# Side-chain choices in a minibinder against LsrG

A phenylalanine on a surface helix is the landmark of this site on LsrG, the autoinducer 2-degrading protein of Pseudomonadota. Beside it lie a leucine and a valine, with charged residues farther along. The binder is an 87-residue miniprotein. All structures and binding changes described here are computed predictions, not laboratory measurements.

Target sequence: MYVVTVTFDVKGAFYDAFLRLVKKNASLSKEETGCRQFDVCTDNANNQVFLYEKYDSRQAFEHHLVTAHFFSFEQACIGKLDNKKVQCFEEIWPLQEE

Starting binder sequence: NNKSKAELRIEKIDAKLKTPKAVLILAKIIYDNFPHASLAAQYLGEAIKEDPSPKSVKEVAEILVALLKNFSEKDVKIAYDEFMKAQ

A model of the two together, with the target as the first chain:
């Protein structure tokens, strides 16, 4: 199991568009064979979005990075974010079944 | 089918992605020139620095080639020209 968390601080003018784009990216990411979970958590008062992503392996996440839907999402966000923080975790409790 | 100019350029790049150095050069070119692909390029470049084995080079090269297939004809040309200049 490989977990990725992402925190976005989104420019206010772009926030509603970002919600649509991130939900589309999440839906397509869930169709990836190696993606087990892709949750979108929102704090609309602060224009903040948190992603909890779970993949079968590090390689499954690497495959995600080169998908057309991820590429399109990243391209749409250029110049539209105040901050983006990505964290990756290999140690998960409780132990995840494969 | 006739291959596009982008496909031919990607094939020429792929033919040269046989060493850790060649992979790192391409990853840096992508990181420096294409903000929408910079996370992927950084992640893949770090993977080669941590593990420069032939198996890792082959795996990362395949992923970088897949990444380039998302690029426009114009962007592939930029990546190709920079990569070949650095060889």
């Amino acid at each position: 199991m490989y977990v990725v968390t992402v925190t976005f601080d989104v420019k206010g003018a772009f926030y509603d568009a970002f919600l649509r784009l991130v939900k589309k990216n999440a839906s397509l990411s869930k169709e990836e064979t190696g993606c087990r979970q892709f949750d979108v958590c929102t704090d609309n008062a602060n224009n903040q979005v948190f992603l909890y992503e779970k993949y079968d392996s590090r390689q499954a996440f690497e495959h995600h990075l080169v998908t057309a839907h991820f590429f399109s999402f990243e391209q749409a966000c250029i110049g539209k974010l105040d901050n983006k923080k990505v964290q990756c975790f290999e140690e998960i409790w409780p132990l995840q079944e494969e | 089918n006739n291959k596009s100019k982008a496909e031919l350029r990607i094939e020429k790049i792929d033919a040269k992605l046989k060493t850790p150095k060649a992979v790192l050069i391409l990853a840096k070119i992508i990181y420096d020139n294409f903000p929408h692909a910079s996370l992927a390029a950084q992640y893949l470049g770090e993977a080669i620095k941590e593990d420069p084995s032939p198996k890792s080079v082959k795996e990362v090269a395949e992923i970088l080639v897949a990444l380039l297939k998302n690029f426009s004809e114009k962007d592939v040309k930029i990546a190709y020209d920079e990569f070949m200049k650095a060889q």

At the start, binder His36, Asn70 and Phe71 gather around the target's phenylalanine, which also happens to be numbered 71. The binder's fourth helix covers target Val66, while its third faces target Arg58, Phe61, Glu62 and Leu65. Each mutant is compared with the reference, meaning the best design so far.

1. Asn70Val, in the fourth helix, comes out behind the starting design in the prediction. The asparagine hydrogen-bonds to the backbone of target Val66 and rests against target Phe71. A valine side chain cannot form that bond, which may explain the decline, although the mutant cannot be placed reliably on the target.

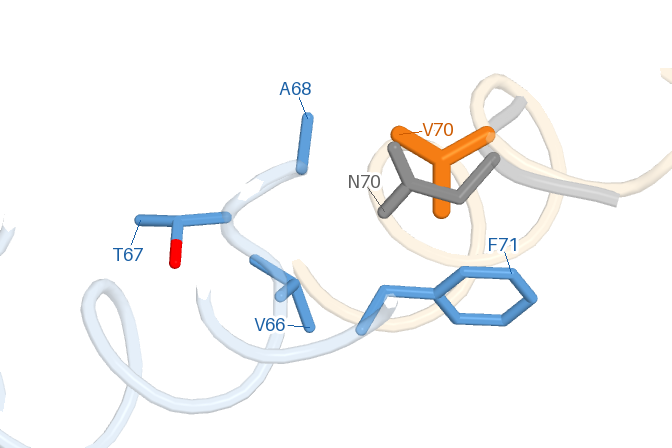
Asn70Val near target Val66, Thr67, Ala68 and Phe71, with the old side chain in gray, the new one in orange and target residues in blue. Only one of the repeated predictions is pictured each time, with dashes for its possible hydrogen bonds; the description keeps to bonds found in a majority of the models.

2. Ala40Arg, in the third helix, is inferior by the score. The alanine only grazes target Leu65, and the arginine mutant has no dependable modelled position. A long, charged side chain is probably hard to accommodate beside this nonpolar residue.

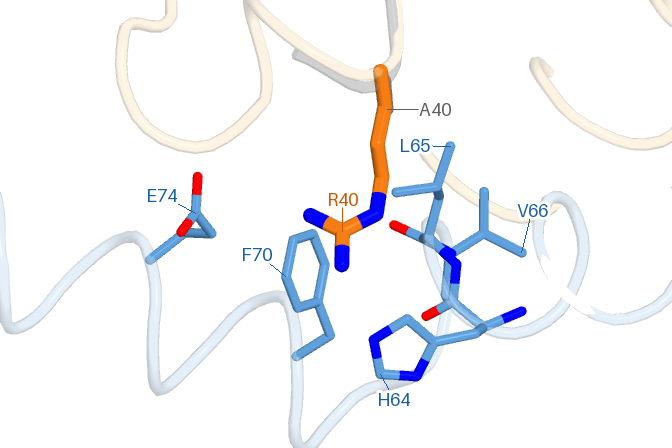
Ala40Arg laid onto the earlier design's pose, with target His64, Leu65, Val66, Phe70 and Glu74.

3. His36Leu, in the loop before the third helix, falls behind the reference. The histidine lies against target Phe71, Gln75 and Ile78, a partly polar surface that may suit a flat, polar ring better than a branched hydrocarbon. The mutant complex is too uncertain to show what leucine does there.

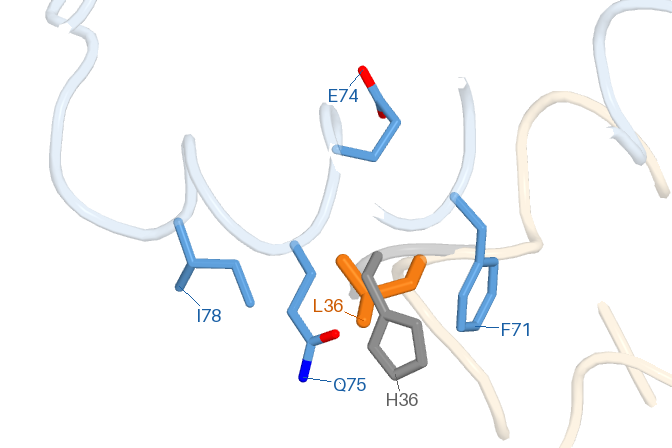
His36Leu beside target Phe71, Glu74, Gln75 and Ile78.

4. Tyr43Val, in the third helix, comes out far ahead in the prediction. Tyrosine hydrogen-bonds to target Tyr2 and Arg58 and contacts target Arg58, Phe61, Glu62 and Leu65. Valine keeps only the nonpolar partners, Phe61 and Leu65, but new contacts appear elsewhere: binder Leu39 meets target Leu65, binder Ile63 meets target His63, and binder Leu67 meets target Phe71. The smaller residue seems to let both helices settle more fully, outweighing the lost hydrogen bonds. This mutant becomes the reference.

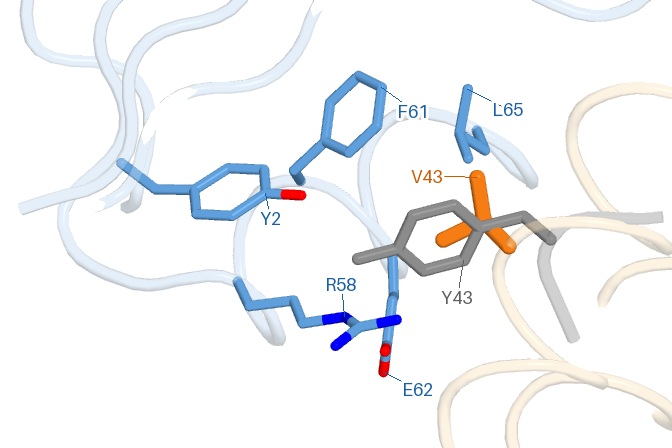
Tyr43Val with target Tyr2, Arg58, Phe61, Glu62 and Leu65.

5. His36Phe is inferior to the new reference by the score. Either ring at this loop position touches target Phe71, Glu74, Gln75 and Ile78, and the mutant even adds a backbone hydrogen bond between binder Val43 and target Arg58. The contacts do not explain the decline, though histidine's polarity may matter beside a glutamate and a glutamine.

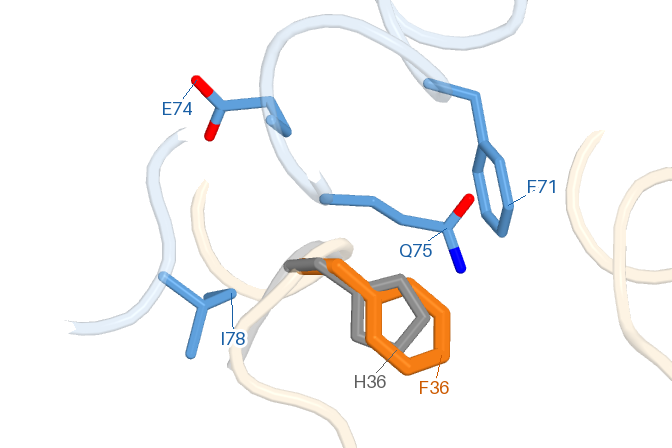
His36Phe among target Phe71, Glu74, Gln75 and Ile78.

6. With His36Trp, the prediction puts the binder far behind. Tryptophan retains histidine's partners, but binder Ile63 loses target Glu62 and binder Leu67 loses target Phe71. The larger ring may fit only by displacing the fourth helix, so a residue can keep its own contacts while costing others theirs.

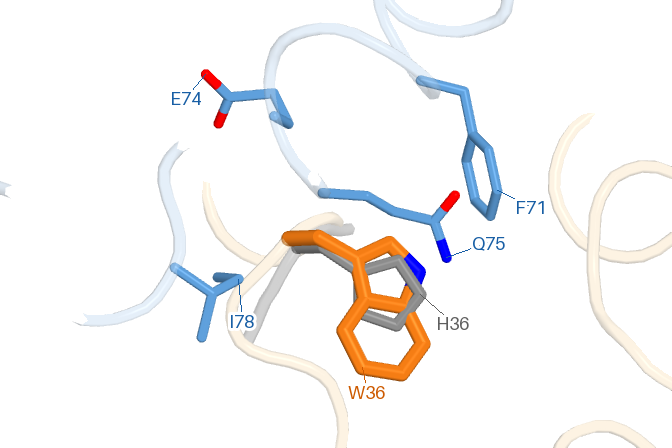
His36Trp against target Phe71, Glu74, Gln75 and Ile78.

7. Leu67Ile, in the fourth helix, is much inferior by the score. Leucine spans target Val66 and Phe71, whereas its isomer yields no trustworthy arrangement of the complex. Isoleucine is similarly hydrophobic but branches nearer the backbone, which suggests that shape matters here.

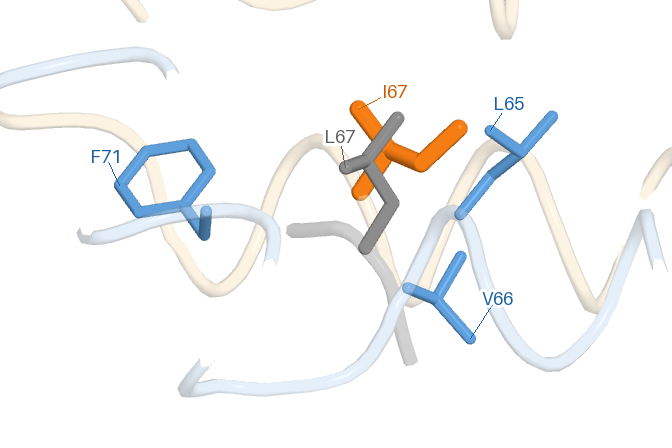
Leu67Ile near target Leu65, Val66 and Phe71.

8. Glu59Gln, in the fourth helix, comes out about level with the reference and is not retained. The glutamate makes only glancing contact with target Gln59, and its neutral replacement has no consistent partner. Charge at this peripheral position appears to matter little.

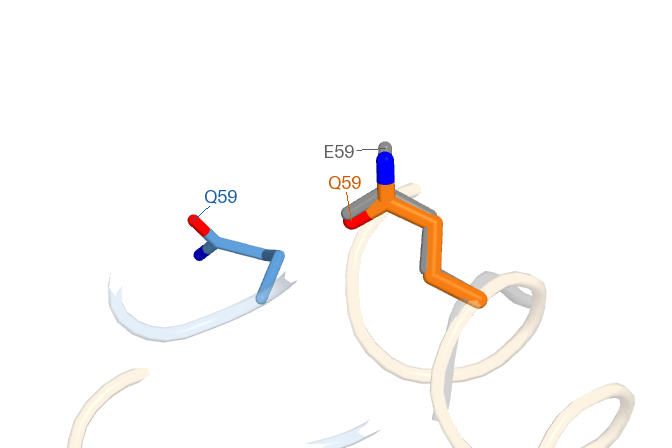
Binder mutation Glu59Gln opposite target Gln59.

9. Phe71Tyr, in the loop after the fourth helix, trails by a wide margin in the prediction. The binder's phenylalanine sits against target Phe71. Tyrosine adds only a hydroxyl, but that group needs room and, if buried, a hydrogen-bonding partner. It may lack either, although the mutant's placement is too doubtful to tell.

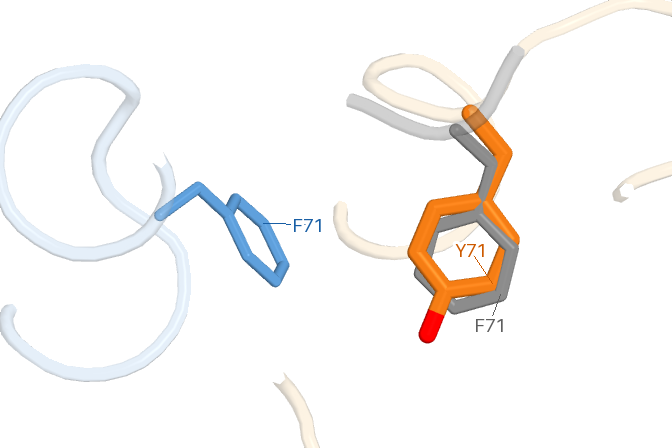
Binder mutation Phe71Tyr beside target Phe71.

10. The score rates Leu67Tyr far inferior. Like leucine, tyrosine reaches target Val66 and Phe71, but binder Ile63, one helical turn away, loses contact with target Glu62. Taken with the isoleucine result, this suggests a space fitted to leucine that tolerates neither different branching nor a bulky ring.

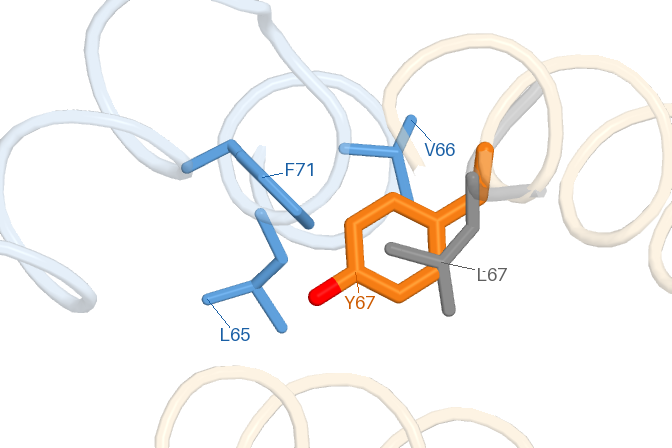
Leu67Tyr with target Leu65, Val66 and Phe71.

11. Leu39Glu, in the third helix, lands far behind in the prediction. Leucine contacts target Leu65 and Val86. Glutamate keeps the first, loses the second and forms a salt bridge with target Lys84, but it also approaches the negative charge of target Glu74. Repulsion and the cost of stripping water from a carboxylate probably outweigh the new ion pair.

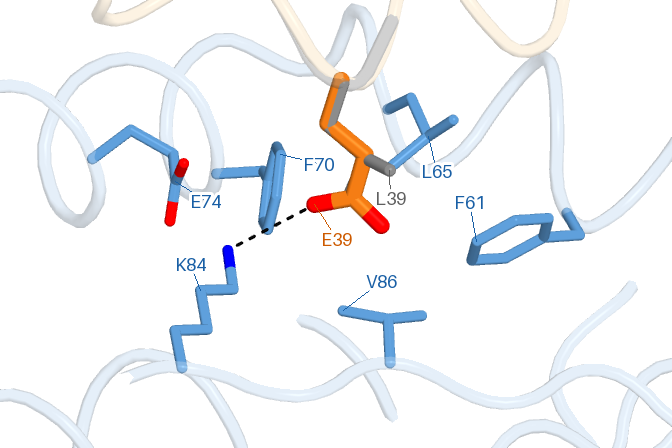
Leu39Glu among target Phe61, Leu65, Phe70, Glu74, Lys84 and Val86.

12. Ala47Trp, in the third helix, is greatly inferior by the score. Alanine scarcely reaches target Arg58 and Glu62, and the tryptophan mutant finds no convincing position on the target. A large, rigid ring may be a poor match for this charged edge.

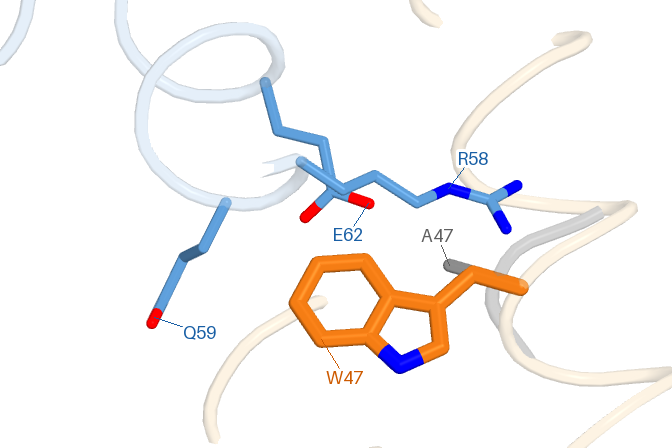
Ala47Trp laid onto the earlier design's pose, with target Arg58, Gln59 and Glu62.

13. Ala37Val, in the loop before the third helix, drops far behind the reference. Alanine just brushes target Phe71, and the valine complex cannot be modelled with confidence. Light contact need not mean spare room, and the added methyl groups may crowd the loop or its neighbours.

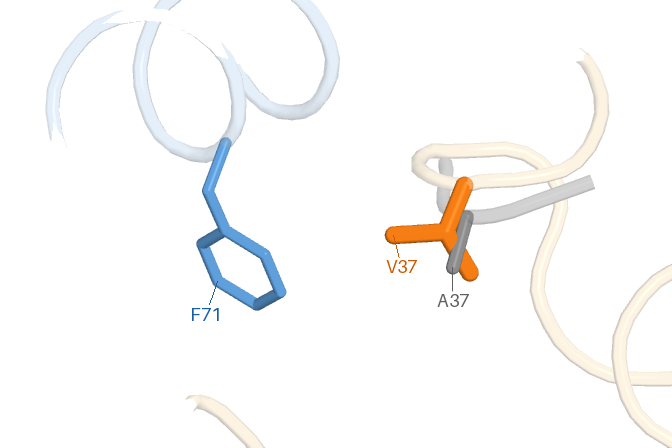
Ala37Val next to target Phe71.

14. Ile63Val, in the fourth helix, is inferior by the score. Isoleucine touches target Glu62, His63 and Val66, while valine, one carbon shorter, retains only Val66. The position seems to need enough length to reach the other two.

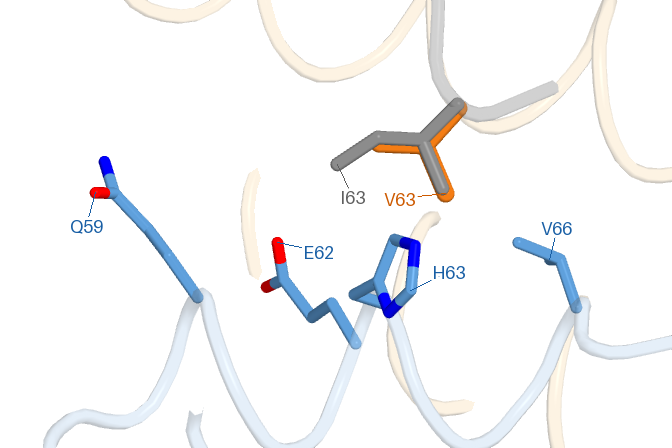
Ile63Val with target Gln59, Glu62, His63 and Val66.

15. Ala47Arg moves the binder far ahead in the prediction. Where alanine hardly meets the target, arginine extends from the third helix to lie along target Arg58 and form a salt bridge with target Glu62. Since tryptophan fares poorly here, the gain probably reflects flexible reach and complementary charge more than size. The reference now carries Tyr43Val and Ala47Arg.

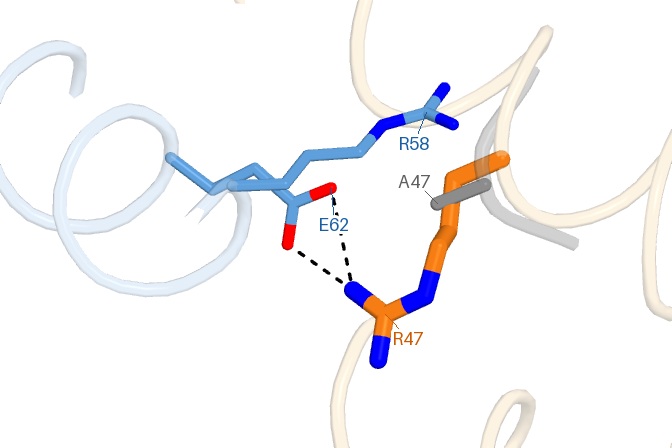
Ala47Arg beside target Arg58 and Glu62.

16. Ala37Val, made this time with binder Arg47 present, again comes out far behind. Valine now makes fuller contact with target Phe71 than alanine does, but binder Leu67 loses its contact with that ring. The larger loop residue may gain its place at the expense of a more useful interaction.

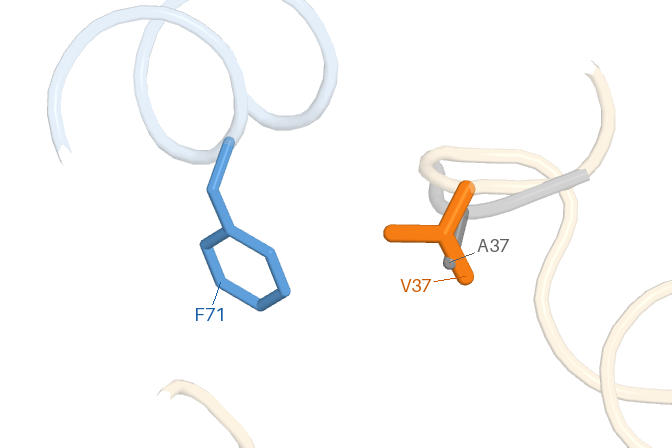
Ala37Val shown with target Phe71.

17. Ile63Leu is superior by the score. Leucine keeps the same target partners, Glu62, His63 and Val66, while binder Arg47 adds packing against target Glu62 and binder Ala66 comes against target Val66. Moving the branch outward may seat the fourth helix better, and leucine also generally favors helices more than isoleucine does. The mutation joins the reference.

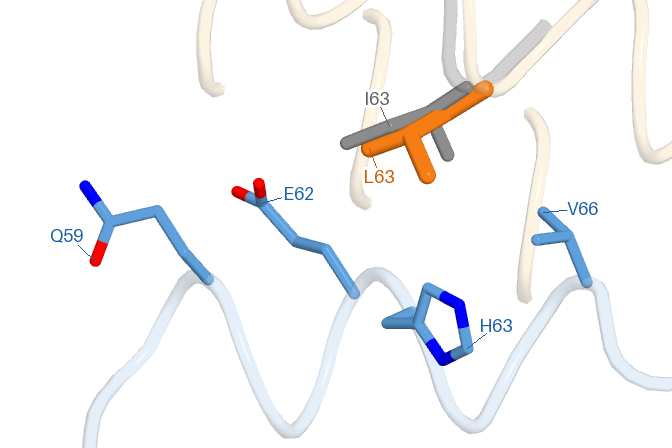
Ile63Leu among target Gln59, Glu62, His63 and Val66.

18. Glu46Arg, in the third helix, leaves the prediction essentially unchanged. Both side chains merely skim target Arg58, which probably explains why even a charge reversal has so little effect. The reference keeps its glutamate.

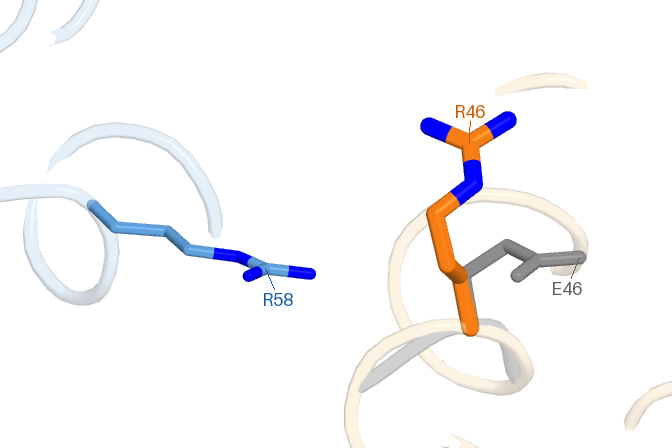
Glu46Arg near target Arg58.

19. Leu63Lys is roughly equal to the reference by the score. Lysine still lies against target Glu62 and His63 and adds a salt bridge to that glutamate, but it gives up target Val66. Binder Arg47 also picks up contact with target Gln59. The gains appear to offset the lost nonpolar packing without exceeding it, and leucine stays.

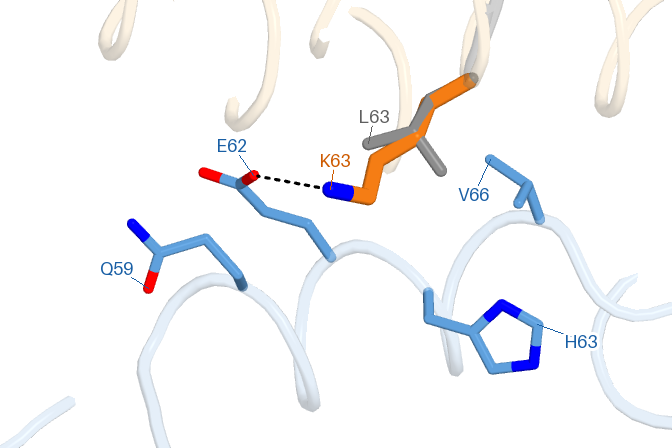
Leu63Lys with target Gln59, Glu62, His63 and Val66.

The best design overall combines Tyr43Val, Ala47Arg and Ile63Leu. It comes out far ahead of the start in the prediction, and its interface is modelled with confidence.

Final binder sequence: NNKSKAELRIEKIDAKLKTPKAVLILAKIIYDNFPHASLAAQVLGERIKEDPSPKSVKEVAELLVALLKNFSEKDVKIAYDEFMKAQ

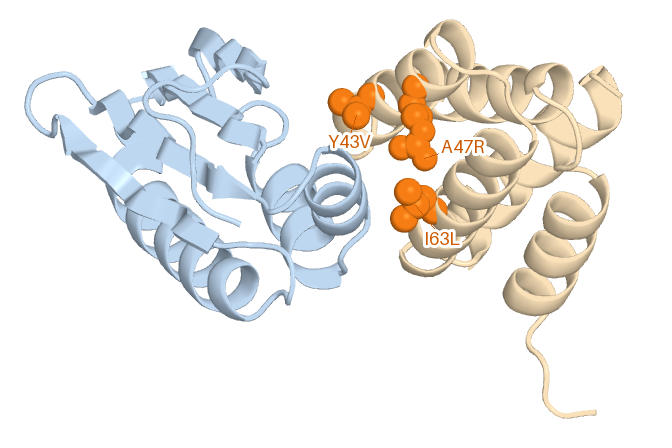
The whole final complex, with the target in pale blue, the binder in pale orange and the side chains that differ from the start as orange spheres.

The predictions favor a binder that covers target Phe61, Leu65, Val66 and Phe71 with closely fitted, mostly nonpolar side chains. On the binder's third helix, this means a compact valine at 43, leucine at 39 and alanine at 40. On the fourth, it means leucine at 67, alanine at 66 and a residue at 63 long enough to reach target Glu62 and His63, with leucine and lysine doing about equally well. Around target Phe71, the preferred binder residues are His36, a small Ala37, an unsubstituted Phe71 ring and Asn70, which also hydrogen-bonds to the target backbone.

At the charged edge, the predictions favor binder Arg47 paired with target Glu62, alongside the salt bridge from binder Glu50 to target Arg58. Binder positions 46 and 59 seem indifferent to the charge changes tried. Predicted binding suffers from bulky rings at binder positions 36, 43, 47 and 67, from glutamate at 39 or arginine at 40 beside the nonpolar patch, and from even small changes of shape around target Phe71.